# Mutating a nanobody against a PqqD family protein

The target is a PqqD family protein from Bacteroidales, possibly a single domain of it.

Target sequence: MVRLDGFLFLKYEIIMRINTKFKLRDIAGETIIVNQGTPEADLTRIISLNTSARLLWNELSDKDFLIEDAAEILMEHYSVSEETAKKDATVWVDALKKCGIISAD

Starting nanobody, numbered sequentially along the chain: QVQLVETGGGLVQPGGSLKLSCAASGSTSDIKGMGWYRQAPGKQRELVATMFLMGITISEDSVKGRFTISRDNAKNTVYLQMNSLKPEDTAVYYCNAEGFSELGKEYWGQGTQVTVSS

Computed backbone of the complex, before any changes:
């Protein structure tokens, strides 16, 4: 916890959501994120997910979530420390926020 | 801090191939993703491909199927295999690394020239 000017700042309590217009498709052995609309209208970039990244997507779709929720999912499915799970969850979130797929409030 | 060194650029005929390499050194534990951007004369720098630690790959549609990004974690090195090169791929290719900092810290290499001449 970090206090600034008498306020408590808690970075890990930022609520996030996967934008519902995006879906997963399996194409040629890759899991790809697609816009629910026409693909040619919205896509200049192709985003592929491995097994762990896809797991987080499947578990967190249609939910409001925190970094801690994503980390807990990783710890439930893999033999990883909490430190590693939080770091990996942060990478997953940051990459998808950069692409406009996850919103944070 | 992080330093990035690119190699592998050069002159190649259309249809040819090149493999770019970017080795990271310094505080490499700060890196969450590494990738490649390119800038042709008179154009804005554009993403080519990026690979994050969590196995998320982002690439431009125009290079899909021709360019492949890969990484050797033991060497902290990212590669860009470029096949079926076209004159419009002519550009300076820059290695980029993103750090974990809340301020969005990015690191850039000096760039390597790729020229595809007909």
């Amino acid at each position: 916890m970090v206090r600034l000017d008498g306020f408590l700042f808690l970075k890990y309590e930022i609520i996030m959501r996967i934008n519902t217009k995006f879906k997963l498709r399996d194409i040629a052995g890759e899991t790809i994120i697609v816009n629910q609309g026409t693909p040619e209208a919205d896509l200049t970039r192709i985003i592929s997910l491995n097994t762990s990244a896809r797991l987080l997507w499947n578990e967190l779709s249609d939910k409001d979530f925190l970094i801690e929720d994503a980390a807990e999912i990783l710890m439930e499915h893999y033999s990883v420390s909490e430190e590693t799970a939080k770091k990996d969850a942060t990478v997953w979130v940051d990459a998808l926020k950069k692409c406009g797929i996850i919103s944070a409030d | 801090q992080v330093q990035l060194v690119e190699t592998g650029g050069g002159l190649v005929q259309p249809g040819g191939s090149l493999k770019l390499s970017c080795a990271a050194s310094g505080s490499t534990s700060d890196i969450k993703g590494m990738g490649w951007y390119r800038q042709a004369p008179g154009k804005q720098r554009e993403l080519v491909a990026t690979m994050f630690l969590m196995g998320i790959t982002i690439s431009e549609d125009s290079v899909k199927g021709r360019f492949t990004i890969s990484r050797d974690n033991a060497k902290n090195t990212v590669y860009l295999q470029m096949n079926s090169l076209k004159p419009e791929d002519t550009a300076v290719y820059y290695c980029n690394a993103e750090g974990f900092s809340e301020l969005g810290k990015e690191y850039w290499g000096q760039g390597t020239q790729v020229t595809v001449s007909s």

All structures and binding changes here are computational predictions, not experimental observations.

## 1. Methionine 54 to tyrosine

The starting design is the current lead. Its Met54, in CDR2, forms a backbone hydrogen bond to the target's Asn50 and lies against the helical residues Ser52, Ala53, Asp88, Val91 and Trp92. What happens with tyrosine here?

Predicted affinity decreases sharply, and the mutation is dropped. The model cannot place the variant with confidence. A broad, rigid ring probably fits poorly where methionine could bend.

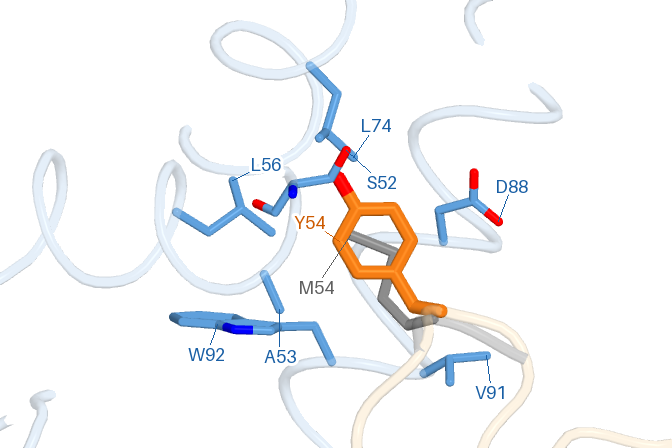
Methionine 54 to tyrosine near the target's Ala53, Asp88, Val91 and Trp92, with the old side chain gray, the new one orange and target residues blue. Throughout, dashed lines are the polar contacts of just the one model drawn; a bond that most other predictions lack is treated as absent in the text.

## 2. Isoleucine 58 to alanine

The binder's Ile58, also in CDR2, rests against the target's Arg45, Ile47 and Cys99. How does alanine compare?

It brings a large decrease in predicted affinity and is discarded. No reliable complex emerges. A lone methyl group likely leaves this largely nonpolar patch unfilled.

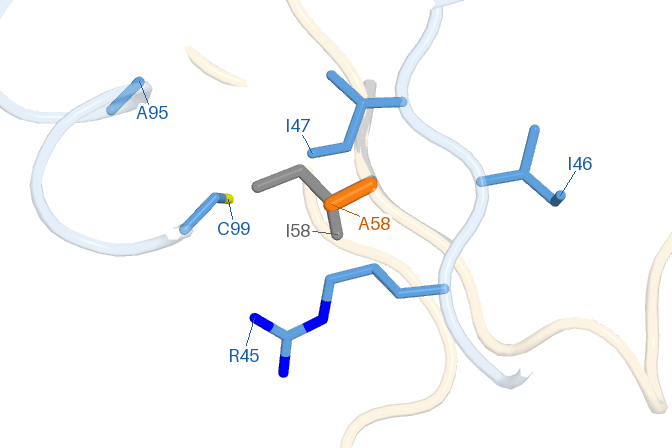
Isoleucine 58 to alanine, with the target's Arg45, Ile47 and Cys99.

## 3. Glutamate 98 to arginine

In CDR3, the binder's Glu98 lies against the target's Lys98 and forms a salt bridge with it. What does arginine do in its place?

Predicted affinity decreases steeply, so glutamate stays. The binding geometry becomes uncertain, plausibly because an attraction gives way to repulsion between positive charges.

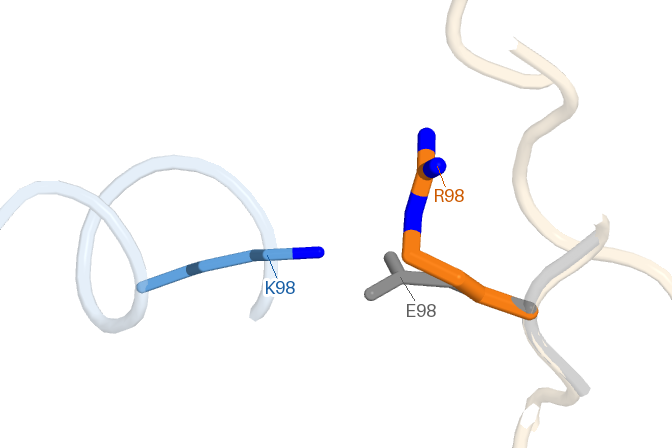
Glutamate 98 to arginine, overlaid on the earlier pose beside the target's Lys98.

## 4. Glutamate 98 to proline

This trial replaces the same partner of the target's Lys98 with uncharged proline. How does the design respond?

Again predicted affinity decreases greatly, and the current lead stands. The model finds no convincing arrangement. Proline cannot form the salt bridge, and its ring may also constrain the CDR3 backbone.

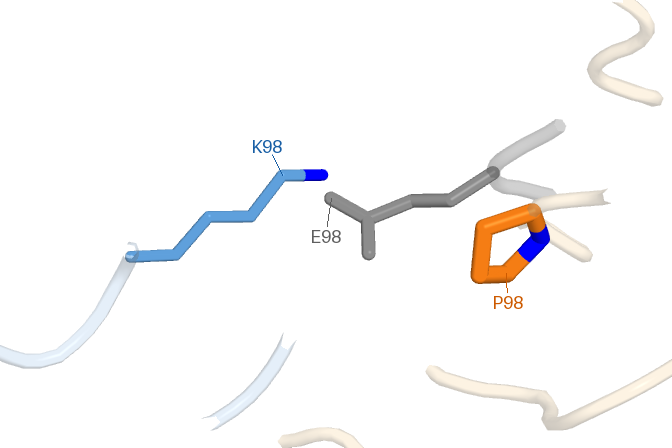
Glutamate 98 to proline, with the target's Lys98.

## 5. Glycine 55 to arginine

The binder's Gly55, in CDR2, makes a backbone-to-backbone hydrogen bond with Asn50 in a target loop. What follows from giving it an arginine side chain?

The result is a large decrease in predicted affinity, and the mutation is set aside. Without a trustworthy complex the cause is unclear, but a long, charged group may be hard to accommodate next to the binder's Met54.

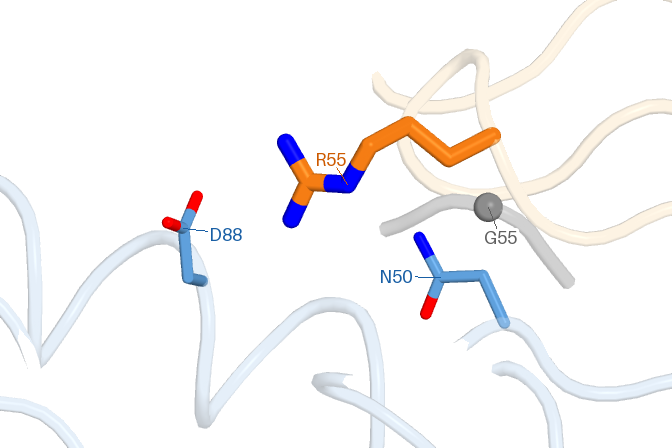
Glycine 55 to arginine, overlaid on the earlier pose near the target's Asn50 and Asp88.

## 6. Glutamate 98 to valine

Valine offers a small hydrophobic group where the binder's Glu98 touches and pairs with the target's Lys98. How does that exchange fare?

Predicted affinity decreases heavily, and glutamate is retained. The variant has no dependable placement. Since arginine, proline and valine all remove the salt bridge, its loss is the likeliest shared cause.

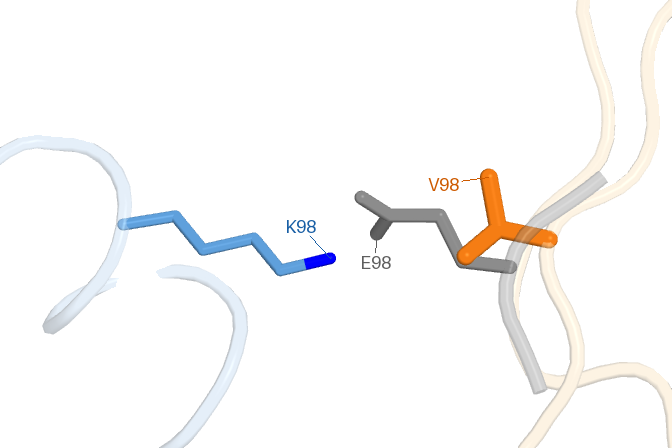
Glutamate 98 to valine, with the target's Lys98.

## 7. Phenylalanine 100 to arginine

The binder's Phe100, in CDR3, leans on Lys87 and Val91 in a target helix. What is the effect of arginine?

Predicted affinity decreases, though less severely than in the preceding trials, and the mutation is rejected. The complex is not confidently modelled. Arginine probably gives up nonpolar contact while bringing positive charge near Lys87.

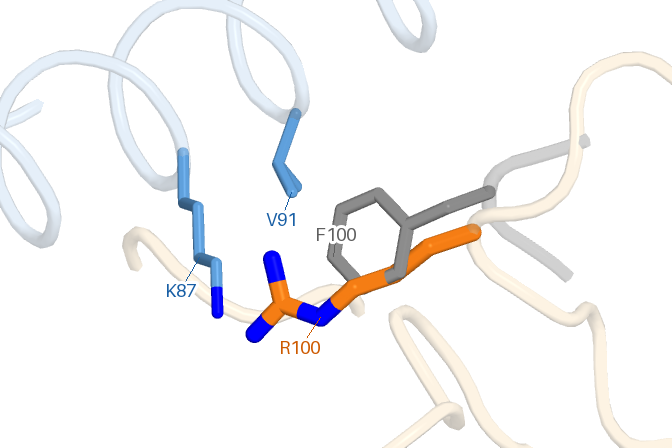
Phenylalanine 100 to arginine, with the target's Lys87 and Val91.

## 8. Phenylalanine 100 to valine

Valine would present a smaller, still nonpolar side chain to the target's Lys87 and Val91. How does it compare with the binder's Phe100?

Here too predicted affinity decreases, so phenylalanine remains. The model is unsure how the variant sits. Taken with arginine, this suggests that the site needs both reach and a nonpolar surface.

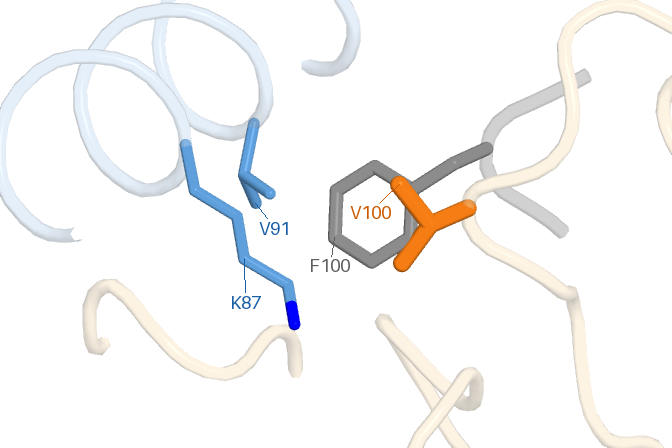
Phenylalanine 100 to valine, with the target's Lys87 and Val91.

## 9. Methionine 54 to glycine

Glycine removes the side chain that the binder's Met54 sets against the target's Ser52, Ala53, Asp88, Val91 and Trp92. Which way does the prediction move?

Predicted affinity increases greatly, and this variant becomes the current lead. Gly54 only grazes the target's Ala53, Asp88 and Trp92. Elsewhere, the binder's Lys32, in CDR1, loses its salt bridge to the target's Asp94 and approaches the like-charged Lys98. The binder's Phe52 and Ile56 also lose touch with the target's Ala95 and Ala53, respectively.

These contacts do not explain the gain. One possibility, consistent with tyrosine, is that bulk at position 54 hinders the loop from settling.

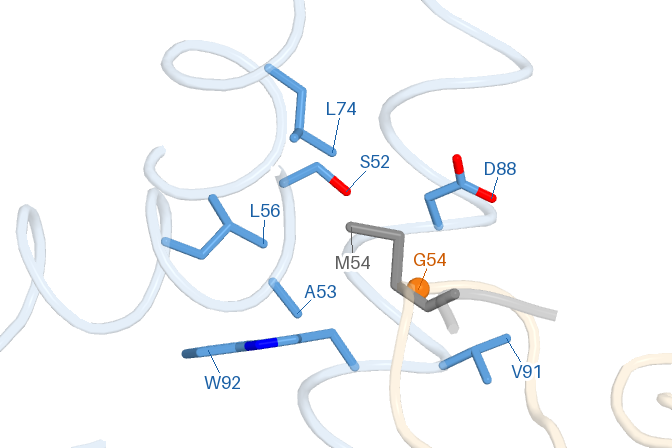
Methionine 54 to glycine, with the target's Ser52, Ala53, Asp88, Val91 and Trp92.

## 10. Threonine 57 to isoleucine

The binder's Thr57, in CDR2, is hydrogen-bonded backbone to backbone with Ser48 in a target strand. What does isoleucine change?

Predicted affinity decreases, and threonine is kept. Ile57 preserves the hydrogen bond and adds contact with Ser48, but the binder's neighbouring Ile56 parts from the target's Leu49. The trade may sacrifice hydrophobic packing for a less useful contact with a polar residue.

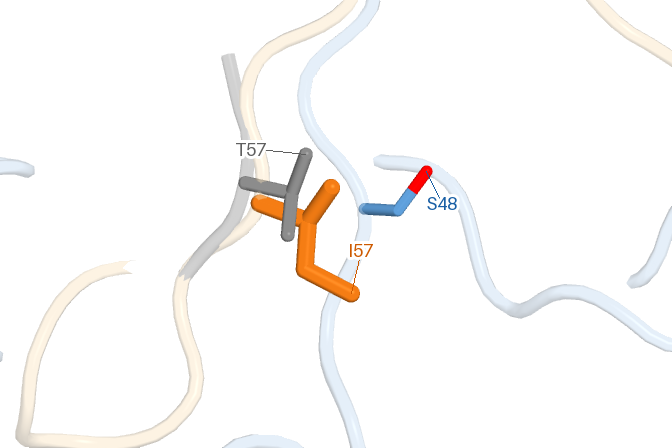
Threonine 57 to isoleucine, with the target's Ser48.

## 11. Isoleucine 56 to methionine

In the current lead, the CDR2 residue Ile56 nestles among the target's Leu49, Trp92, Ala95 and Leu96. How does methionine, also hydrophobic, behave here?

A large decrease in predicted affinity rules it out. No credible bound structure is found. The pocket probably selects for shape, and a flexible, unbranched chain may not fill it as isoleucine does.

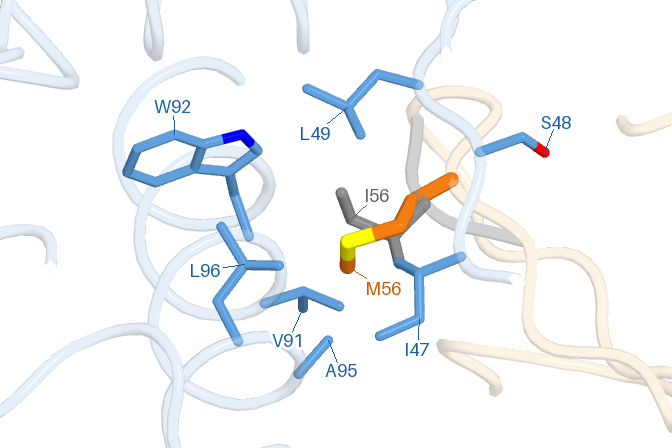
Isoleucine 56 to methionine, overlaid on the earlier pose among the target's Leu49, Trp92, Ala95 and Leu96.

## 12. Glycine 55 to leucine

The binder's Gly55 still bonds through its backbone to the target's Asn50, but now has Gly54 next door. What does leucine do in this setting?

Predicted affinity is essentially unchanged, and the current lead stays. Leu55 keeps the hydrogen bond and reaches the target's Asp88 and Val91. The binder's Lys32 leaves the target's Val91 and Lys98 to rejoin Asp94, while its Phe52 regains Ala95 and its Leu53 meets Lys87. The added contacts bring no net benefit, perhaps because fitting a branched side chain carries an offsetting cost.

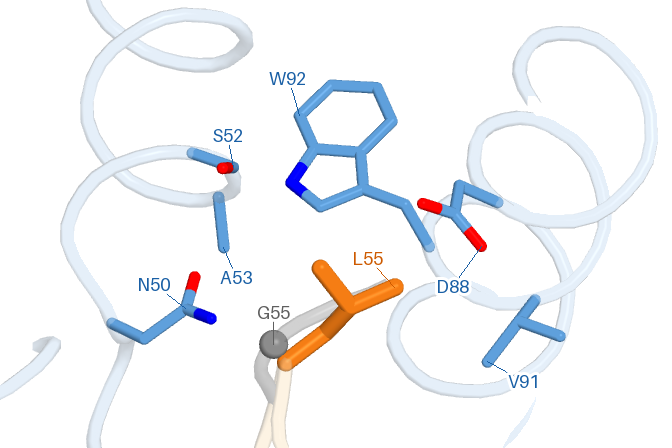
Glycine 55 to leucine, with the target's Asn50, Asp88, Val91 and Trp92.

## 13. Glycine 55 to methionine

Methionine is next in place of the binder's Gly55, the backbone partner of the target's Asn50. Where does it leave the design?

Predicted affinity increases, and the current lead now carries Gly54 and Met55. Met55 retains the hydrogen bond and lies against the target's Asn50, Asp88, Val91 and Trp92, much of the surface Met54 once covered. The binder's Gly54 gains a backbone hydrogen bond to Asn50, its Phe52 returns to Ala95, and its Lys32 again leaves Val91 and Lys98 for Asp94.

Leucine restores those Phe52 and Lys32 contacts too, so methionine's advantage more likely comes from reaching Trp92 or from the added hydrogen bond. Arginine was tried only beside Met54, making it a less direct comparison.

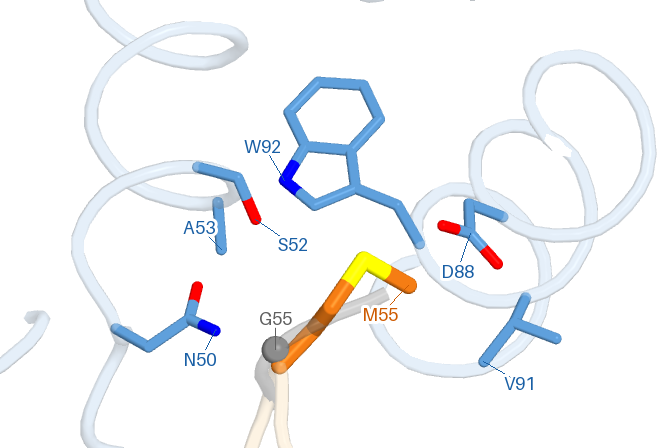
Glycine 55 to methionine, with the target's Asn50, Asp88, Val91 and Trp92.

## 14. Isoleucine 56 to tyrosine

The binder's Ile56 remains among the target's Leu49, Trp92, Ala95 and Leu96. What happens when tyrosine takes over?

Predicted affinity decreases sharply, and the mutation is not adopted. The model settles on no firm placement. The ring and its polar hydroxyl are probably a poor match for a compact hydrophobic pocket.

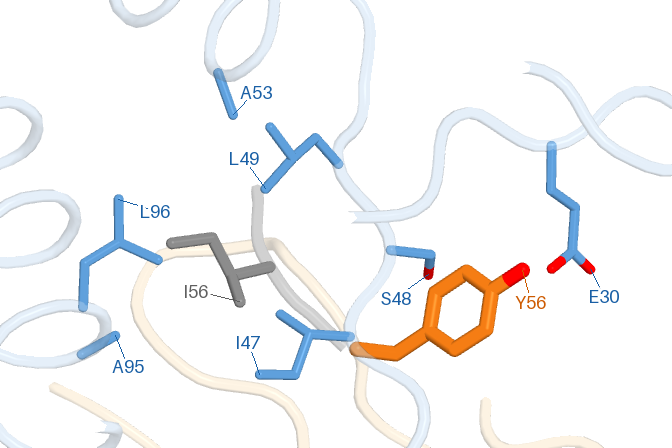
Isoleucine 56 to tyrosine, overlaid on the earlier pose near the target's Ile47, Leu49, Ala95 and Leu96.

## 15. Isoleucine 56 to valine

Valine shares the branching of the binder's Ile56 but is one carbon smaller. How does it fare against the target's Leu49, Trp92, Ala95 and Leu96?

The decrease in predicted affinity is large, so isoleucine stays. The binder shifts on the target, leaving Val56 only brushing the target's Ile47. With methionine and tyrosine, this suggests an anchor that depends on both size and shape.

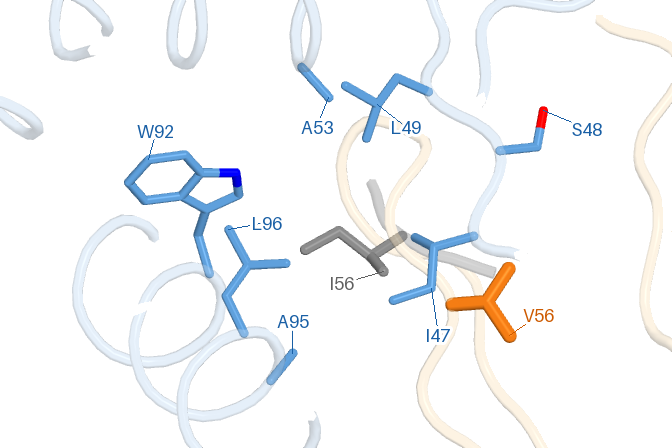
Isoleucine 56 to valine, with the target's Ile47, Leu49, Trp92, Ala95 and Leu96.

## 16. Glutamate 98 to aspartate

The binder's Glu98 still forms its salt bridge with the target's Lys98. What comes of aspartate, with the same charge on a shorter chain?

Predicted affinity decreases steeply, and the current lead is unchanged. The bound arrangement is uncertain. Charge alone seems insufficient, and glutamate's extra length may be needed to reach the lysine.

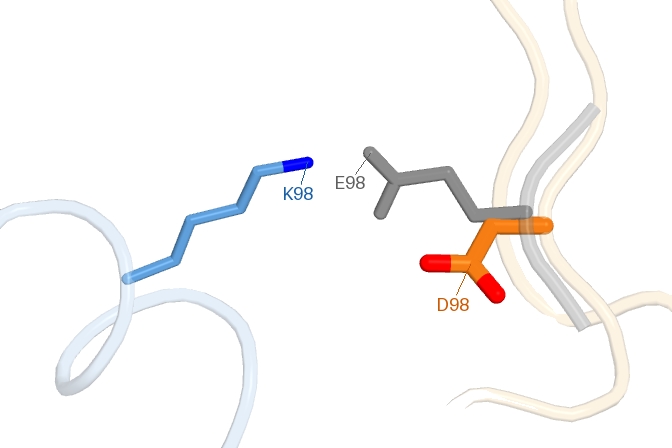
Glutamate 98 to aspartate, overlaid on the earlier pose beside the target's Lys98.

## 17. Glycine 54 to aspartate

The binder's Gly54 now makes a backbone hydrogen bond to the target's Asn50. What does an aspartate side chain do here?

Predicted affinity increases, and Asp54 joins Met55 in the current lead. The hydrogen bond persists and no new contact appears, so the contacts leave the gain unexplained. Aspartate is common in tight turns and might steady the loop without the bulk of methionine or tyrosine.

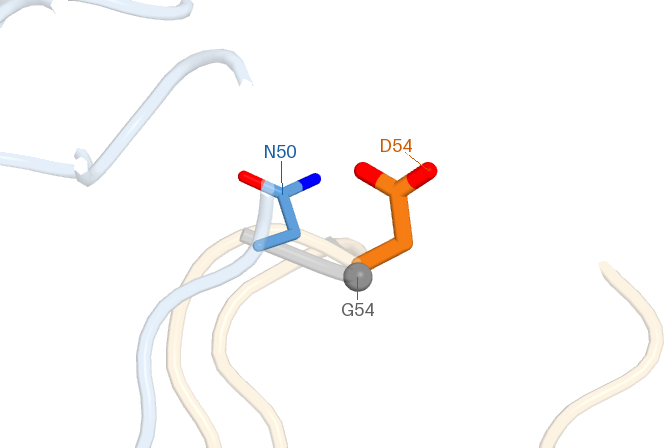
Glycine 54 to aspartate, with the target's Asn50.

## 18. Isoleucine 58 to threonine

The binder's Ile58 still contacts the target's Arg45, Ile47 and Cys99. How does threonine, also branched but smaller and polar, compare?

Predicted affinity decreases greatly, and the mutation is discarded. The model gives no reliable complex. As with alanine, the likely problem is too little hydrophobic bulk.

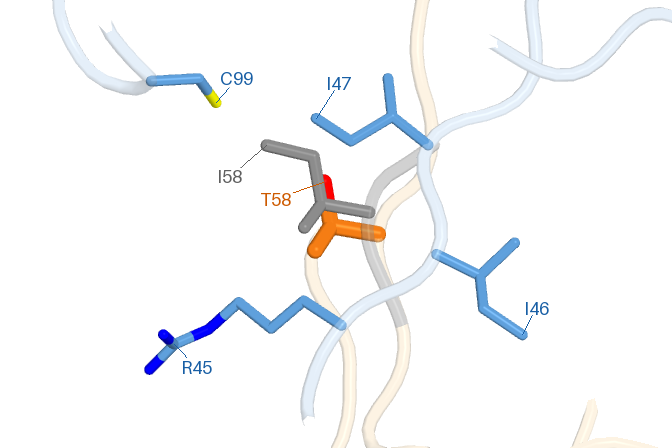
Isoleucine 58 to threonine, with the target's Arg45, Ile47 and Cys99.

## What the predictions favor

The best design comes from trial 17 and carries methionine 54 to aspartate and glycine 55 to methionine. Its interface is confidently modelled, and its predicted affinity is far higher than at the start.

Final sequence: QVQLVETGGGLVQPGGSLKLSCAASGSTSDIKGMGWYRQAPGKQRELVATMFLDMITISEDSVKGRFTISRDNAKNTVYLQMNSLKPEDTAVYYCNAEGFSELGKEYWGQGTQVTVSS

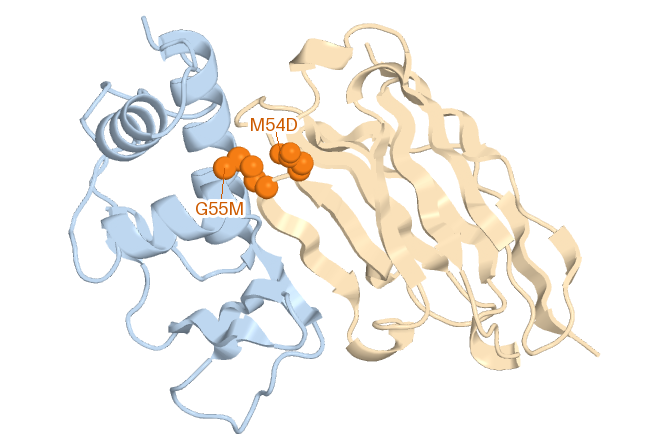
The final complex, with the target pale blue, the binder pale orange and side chains that differ from the start as orange spheres.

The predictions favor a CDR2 that runs along the target's strand, with binder residues 55, 57 and 59 bonding through their backbones to Asn50, Ser48 and Ile46. Isoleucine is preferred at binder position 56, against Leu49, Trp92 and Leu96, and at 58, against Arg45, Ile47 and Cys99. Threonine is favored over isoleucine between them.

At the loop's turn, the model prefers a small residue at 54, best of all aspartate, followed by a flexible, nonpolar methionine reaching the target's Ala53, Asp88 and Trp92. In CDR3, it favors glutamate at 98 for the target's Lys98 and phenylalanine at 100 for Lys87 and Val91. The binder's Lys32, Glu60 and Lys64 form salt bridges with Asp94, Arg45 and Glu30, though no trial mutates them.

The predictions argue against bulk at binder position 54, arginine at 55 beside Met54, resizing or reshaping either isoleucine anchor, and shortening or changing the charge of the side chains at 98 and 100.